# Minibinder variants against a nucleoside phosphorylase domain-containing protein

The target is a nucleoside phosphorylase domain-containing protein from the Bacteroidota/Chlorobiota group.

Target sequence: MKAVIFATLEEAEPFVQSYKRGRFAGVAEGEAVRDDDYLVTVTGMGKIKGALRTERLLRQFRPSEILHVGTCVTLVESLKVGELFAPSQVFEGDRIELSAPTYPRMPLKNPFEEYATGTLVTQDHSVTGASELTYWQRIAEASDMTGYAVAYVAATHGVPCTIVKVVSGRMGAEDPNLRKTLSDSHARLNRFLTDHLG

Starting minibinder sequence: GTEEFDHLRRFFFQFPPDYRRYFAEQYLKFLERRLGITDVTVDEILEAFDTGERSRIFRALARVYFGDEAFDAYER

Structure prediction before any mutation:
């Protein structure tokens, strides 16, 4: 059984509503639903909720692997809004280690070689300043708010984790059409899921 | 420094043994793609973590693990 883990209901809703075989209607944040093939949950945004609900899902259902999906913001010019990003590694950016390098990078399973790859940084806050962006773009390609939490919990259970995100924005930039961009990103995510999960 | 390599080992060993082998398998792919290293086996990666010696393999793992900029700063 494979687990599909979303951060938000908005990310999950197009898949849940369009999934041909499933009875995922009514999935709520913090709940899990399943059919014969897939186990679906929505963790909520942030590392705390991501870790809590991934742990609960793993203890209750013991999936053989995790696919964590959602949106991210790009830190680099080579990764464009609307693209799929399948990181090869992830770290948490808002934890500082006083006596060692700050950013242990966790490797990810990446079977999607046709998509952009690189490093994902997970943080519980948005980077808004130009100096902050200059720092982060040197050590990661994209940022999100859940990826490391899901991947870390999966690793402690010995469960392989794949992350796929749609780039829904550029860190530090304003988007006057943000509502449309997010809607398009959620639709793109659903196309990815229907193409690979059926 | 030595502390960075100790941190890498502690991070690695917090995970179950089955995941460590899987972890090494993913890092083998990343060593090839990022650094062009193709003459390393999973067992050699596991041994590098087990001994903690600053071999060619373990230094390559540290570079992948911490990123180029952070690793270069600590090697000086």

All structures and binding outcomes here are computed predictions, and none is measured.

## Round 1: E3H

E3H is likely a wash for binding. In the binder's first helix, E3 only grazes target S99 and A100, and histidine grazes just S99. Binder H7 gains a hydrogen bond to target E97, with no evident benefit. Position 3 seems too peripheral for its charge to matter, and the starting design remains the baseline.

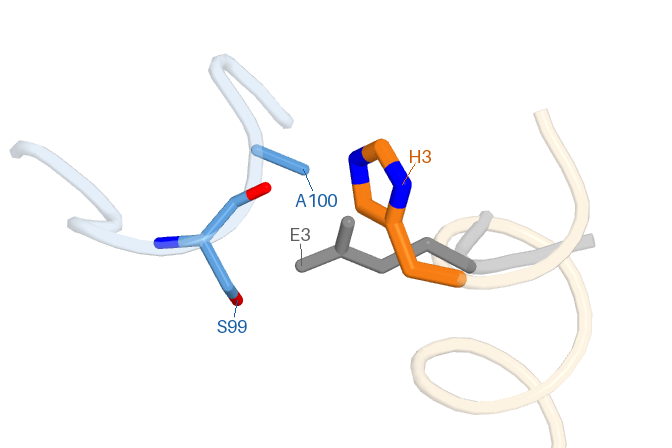
E3H beside target S99 and A100, with the old side chain in gray, the new one in orange and target residues in blue. Dashes in these pictures mark polar contacts in a single prediction; the text goes by what most predictions agree on, which may be fewer bonds.

## Round 2: Y27F and E69R

Predicted affinity after Y27F and E69R is reduced. In the baseline, Y27 on helix 2 rests against target P107, and E69 on helix 5 forms a salt bridge with target R138. The variant cannot be placed reliably. Facing one arginine with another could turn attraction into repulsion, but the lost tyrosine hydroxyl may also contribute. Neither replacement is kept.

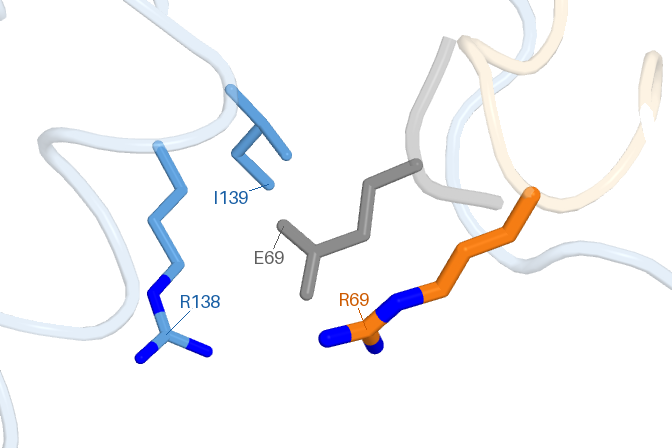
E69R near target R138 and I139, with the variant overlaid on the baseline pose.

## Round 3: Y19N

There is reason to expect that Y19N makes binding neither stronger nor weaker. Binder Y19, in helix 2, lies against target A155 and G158, and the smaller, polar asparagine reaches both as well. This patch apparently does not require an aromatic ring. The baseline keeps Y19.

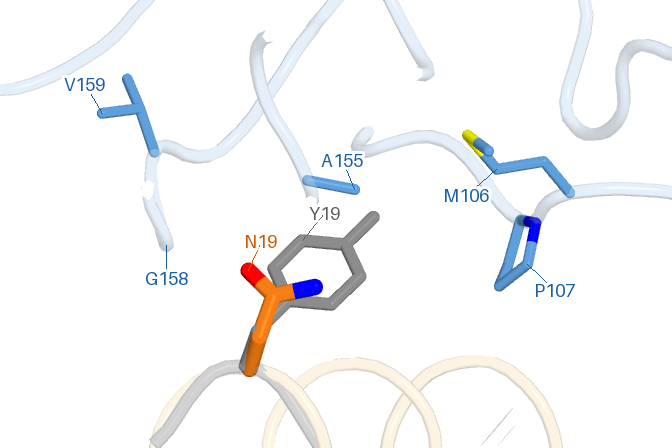
Y19N with target M106, P107, A155, G158 and V159.

## Round 4: H7A

The prediction for H7A is that binding stays flat. Binder H7, in helix 1, contacts target A100 and P104. The alanine variant's placement is uncertain, so contacts cannot explain why removing the ring is tolerated. H7 stays in the baseline.

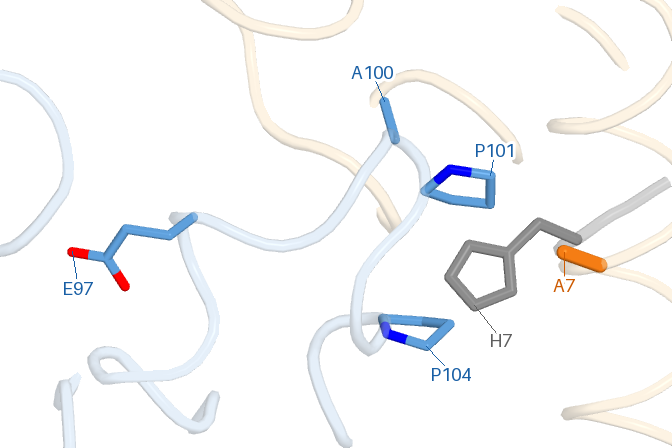
H7A with target E97, A100, P101 and P104.

## Round 5: F66M

The F66M variant's affinity is estimated to be close to that of the baseline. Binder F66, in helix 4, leans on target P101 and makes a backbone hydrogen bond to target R105, whereas methionine only brushes R105. The thinner contacts do not account for the even result, though a flexible hydrophobic side chain may be an adequate substitute. The replacement is not carried forward.

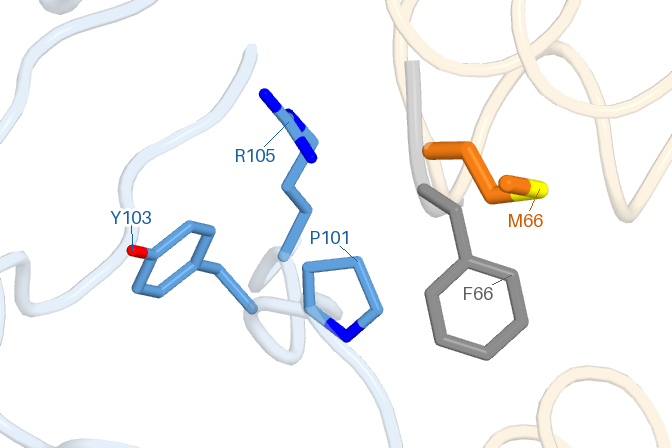
F66M with target P101, Y103 and R105.

## Round 6: F30I

F30I is likely a large improvement in predicted binding. On binder helix 2, F30 sits against target S88 and Q89. Isoleucine keeps Q89 and trades S88 for target P107. Its compact, branched side chain may fit the nonpolar proline ring better than a phenyl group can.

Other contacts shift too. Binder F11 moves from target P104 to P107, binder P16 picks up target G158, and binder F15 loses target M106, so some of the gain may reflect how the whole binder settles. The F30I variant becomes the baseline.

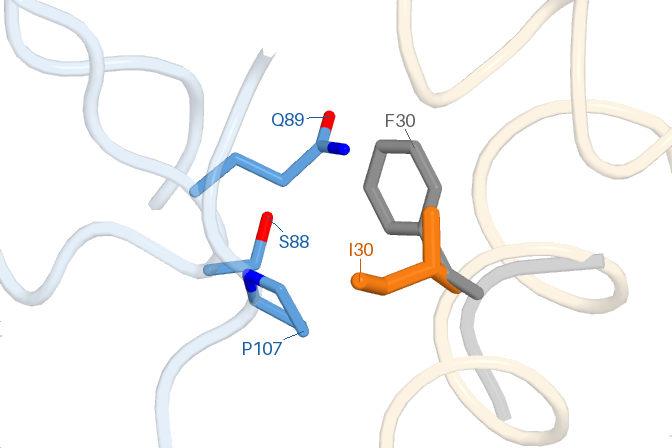
F30I with target S88, Q89 and P107.

## Round 7: F11L

Modelled affinity after F11L is sharply reduced. The ring of binder F11, in helix 1, covers target M106 and P107, and with leucine no dependable binding arrangement emerges. Leucine is also hydrophobic, which suggests that this site needs the reach or flat face of phenylalanine as well. The baseline retains F11.

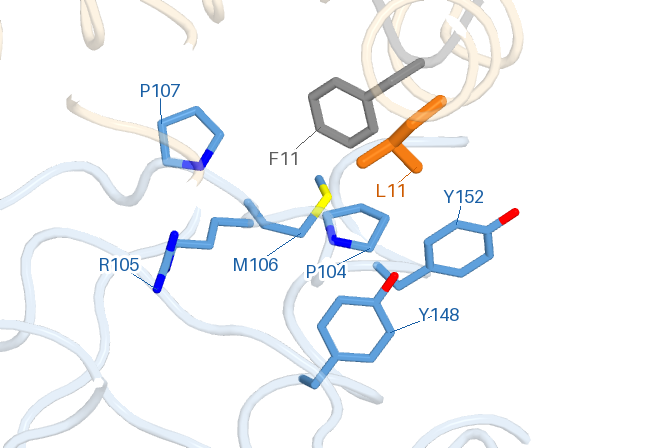
F11L with target P104, R105, M106, P107, Y148 and Y152.

## Round 8: Y22L and F66D

There is reason to expect that Y22L and F66D together make binding much weaker. Binder Y22, in helix 2, contacts target K109 and P160 and hydrogen-bonds to the K109 backbone. Binder F66 now rests on target T102 and keeps its backbone bond to target R105.

The variant has no trustworthy placement. Leucine cannot form the side-chain hydrogen bond, and aspartate brings a charge that may be costly to shield from water, but their effects cannot be separated. Both are dropped.

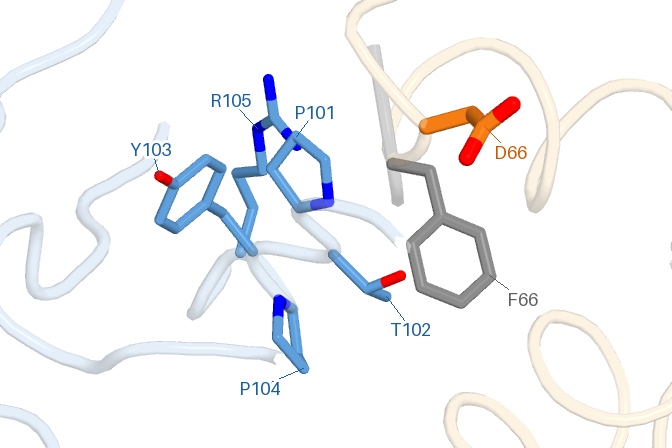
F66D with target P101, T102, Y103, P104 and R105.

## Round 9: F11R

The call for F11R is that predicted binding goes down. Where phenylalanine packs against target M106 and P107, arginine only skims target E97, M106, Y148 and Y152. Binder Q14 also loses its hydrogen bond and packing with target Y152. New contacts from binder F15 to target M106 and from binder E69 to target I139 apparently fail to compensate. As with leucine, the missing ring is a plausible cause, and F11 stays.

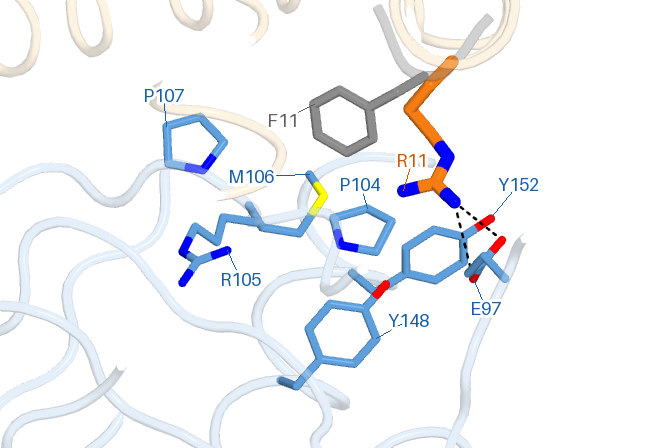
F11R with target residues including E97, M106, P107, Y148 and Y152.

## Round 10: Y22H

The Y22H variant's affinity is estimated to be higher than that of the baseline. Histidine preserves the packing against target K109 and P160 but gives up the hydrogen bond to the K109 backbone. One helical turn along, binder Q26 gains contact with target K109. The smaller ring may let helix 2 sit more comfortably against this target loop, outweighing the lost bond. Y22H joins F30I in the baseline.

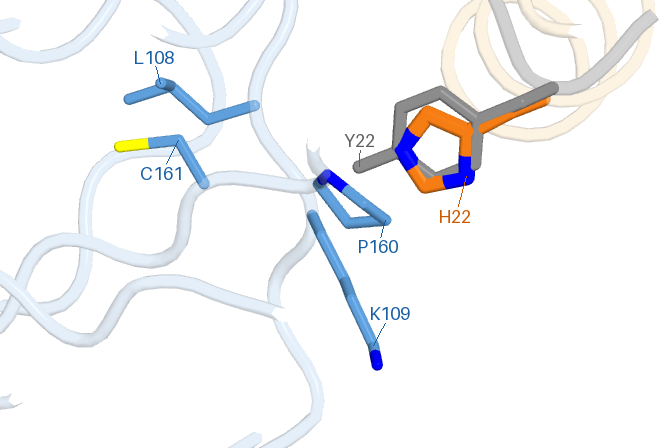
Y22H with target L108, K109, P160 and C161.

## Round 11: Y27E

Y27E is likely a major setback for predicted binding. Binder Y27 lies against target P107, while the glutamate variant's position on the target is unresolved. Aromatic rings pair well with proline, and a carboxylate probably offers that nonpolar surface a poor partner. The baseline is unchanged.

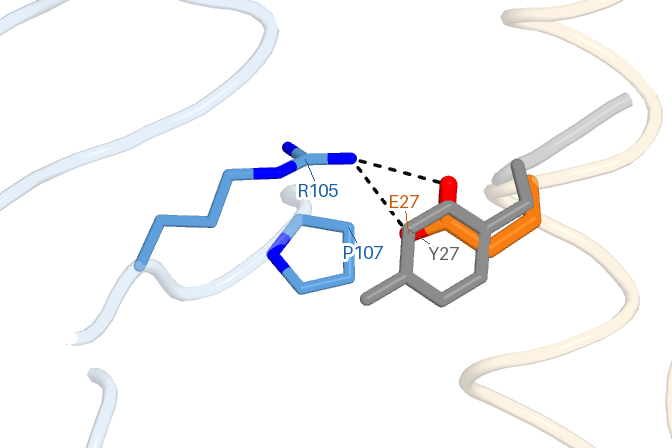
Y27E with target R105 and P107.

## Round 12: F11Y and F23I

Computed affinity after F11Y and F23I is greatly reduced. Tyrosine at position 11 keeps the contacts with target M106 and P107. In helix 2, binder F23 spans target P107 and A155, but isoleucine hardly reaches P107. Binder H7 also loses its packing against target E97, and binder Q14 parts from target Y152.

A gap at position 23 is a reasonable explanation, although the added hydroxyl at position 11 could also disturb its neighbors. Neither replacement is adopted.

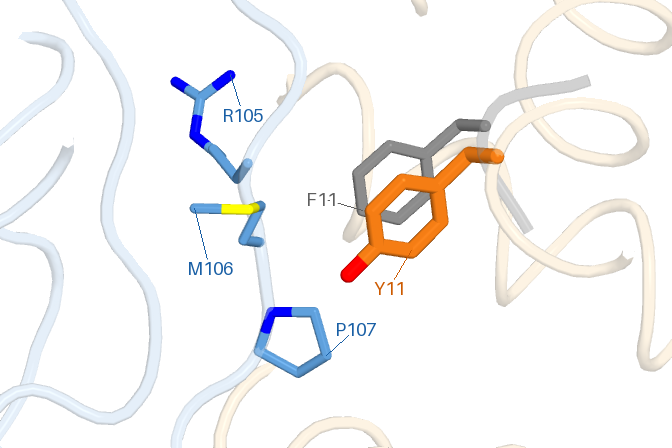
F11Y with target R105, M106 and P107.

## Round 13: F23R

There is reason to expect that F23R makes binding far weaker. The partners of binder F23, target P107 and A155, are both nonpolar and offer nothing to balance a positive charge. That mismatch is an inference, since the arginine variant yields no reliable pose. F23 is retained.

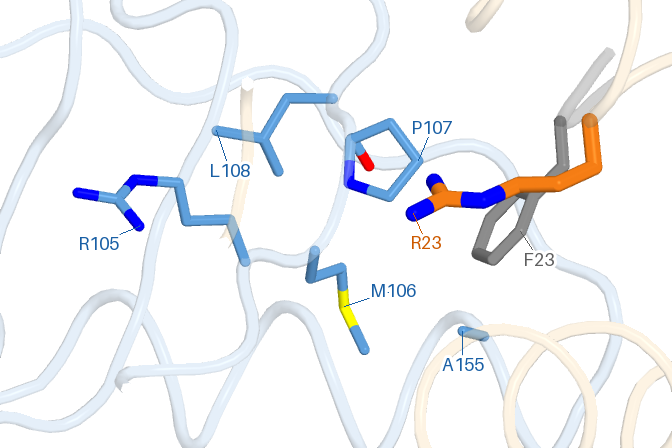
F23R overlaid on the baseline pose, with target R105, M106, P107, L108 and A155.

## Round 14: F15W and H22Y

For F15W with H22Y, the call is that modelled binding goes down. In the loop after helix 1, the baseline's F15 touches target M106, Y152, A155 and T156. Tryptophan keeps only A155 and T156, and binder Q14 again loses target Y152. The restored Y22 hydrogen-bonds to the backbone of target K109 and C161, and binder F66 gains target P104.

Tryptophan may be too bulky here, but H22Y also undoes a favorable replacement, so the loss cannot be assigned to F15W alone. The baseline keeps F15 and H22.

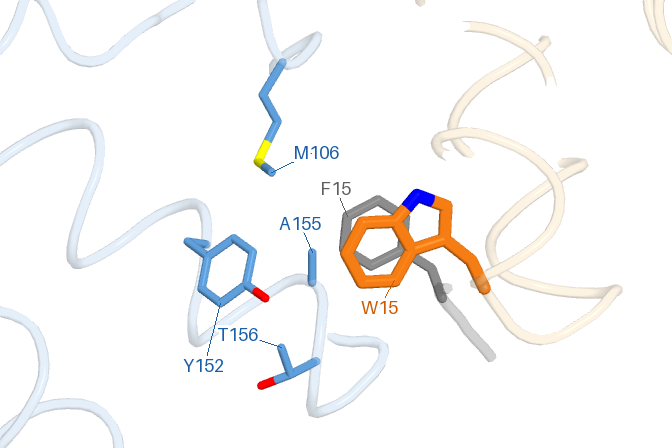
F15W with target M106, Y152, A155 and T156.

## Round 15: H7R

The H7R variant's affinity is estimated to be lower than that of the baseline. Binder H7 now hydrogen-bonds to target E97 and nestles against E97, L98 and P104. Arginine exchanges these contacts for a hydrogen bond to target T102, and binder F66 loses target L98. Since alanine is tolerated in the starting design, the cost may come from accommodating a long, charged side chain as much as from losing histidine. H7 stays.

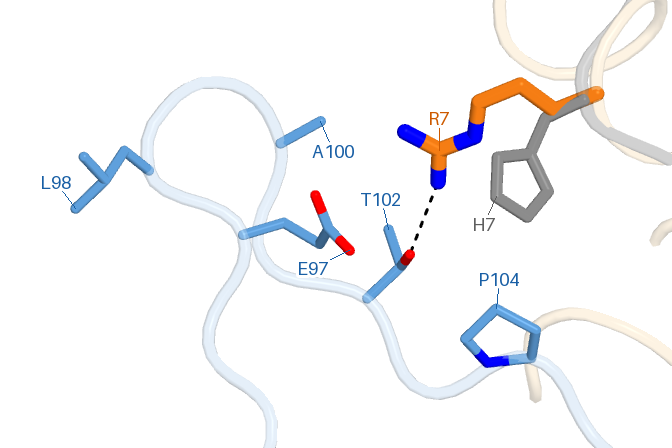
H7R with target E97, L98, A100, T102 and P104.

## Round 16: E4L and Y65T

E4L with Y65T is likely an improvement in predicted binding. In helix 1, binder E4 only grazes target L98, and leucine makes no lasting contact. In helix 4, T65 preserves both the packing of Y65 against target P104 and its backbone-to-backbone hydrogen bond with target R105.

Binder F11 and F66 gain target P104, and binder R34 gains a hydrogen bond to target T119. Meanwhile, binder F11, P16 and F66 lose target P107, G158 and L98, respectively. The smaller threonine may allow the binder to resettle, but neither replacement is tested alone. Both enter the baseline.

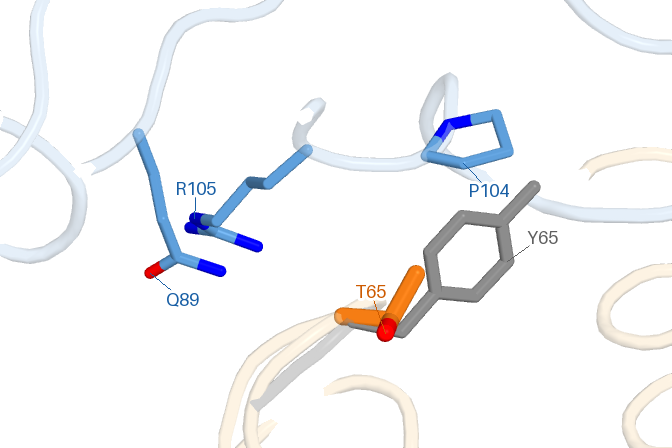
Y65T with target Q89, P104 and R105.

## Round 17: R10N

Expected affinity after R10N is essentially unchanged. Neither side chain at this helix 1 position holds a steady contact with the target. Binder L4 gains target P101, and binder R34 switches its hydrogen bond from target T119 to Q89, with no apparent net effect. The baseline keeps R10.

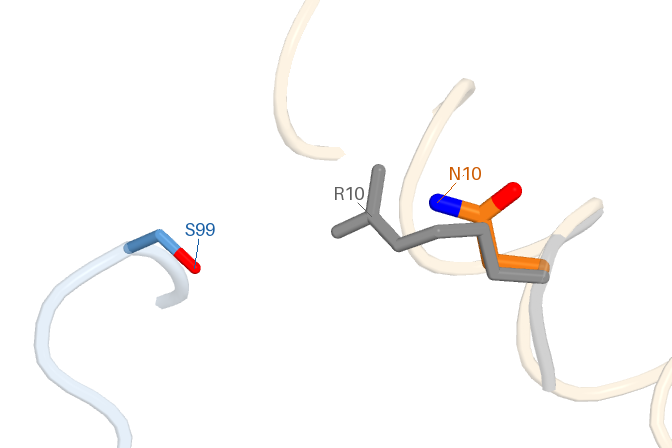
R10N with target S99.

## The final design

The best design carries E4L, Y22H, F30I and Y65T, and it is predicted to bind far better than the start.

Final sequence: GTELFDHLRRFFFQFPPDYRRHFAEQYLKILERRLGITDVTVDEILEAFDTGERSRIFRALARVTFGDEAFDAYER

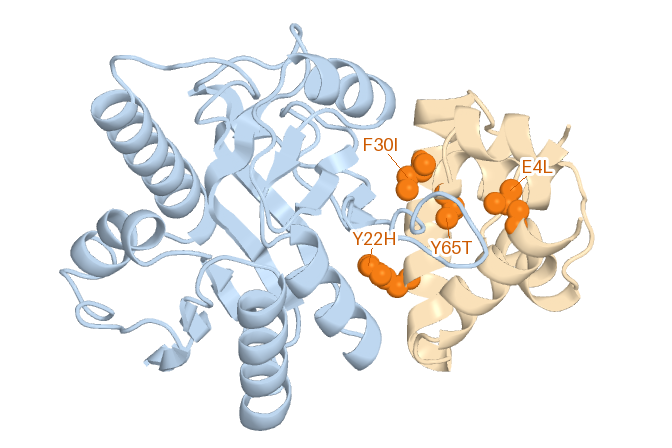
The final complex, with the target in pale blue, the binder in pale orange and side chains that differ from the start as orange spheres.

## What this target wants from a binder

The predictions favor nonpolar coverage of target P104, M106 and P107 and of the nearby helix bearing Y152, A155 and T156. Binder F11, F15, F23 and Y27 supply aromatic rings for this surface, with single replacements supporting their value at positions 11, 23 and 27. On either side, smaller residues are preferred: isoleucine at binder position 30 against target Q89 and P107, and histidine at position 22 against target K109 and P160.

Polar contacts surround this core in the best model. Binder Q14 bonds to target Y152, binder E69 pairs with target R138, and binder positions 65 and 66 hold target R105 through backbone hydrogen bonds. Threonine suffices at position 65, and binder positions 3, 10 and 19 tolerate the replacements tried.

The predictions disfavor charge at binder positions 11, 23 and 27, leucine at 11 and arginine at 7. Tyrosine at 11, tryptophan at 15, leucine at 22, isoleucine at 23, phenylalanine at 27, aspartate at 66 and arginine at 69 appear only in unfavorable pairs, so their individual costs remain uncertain.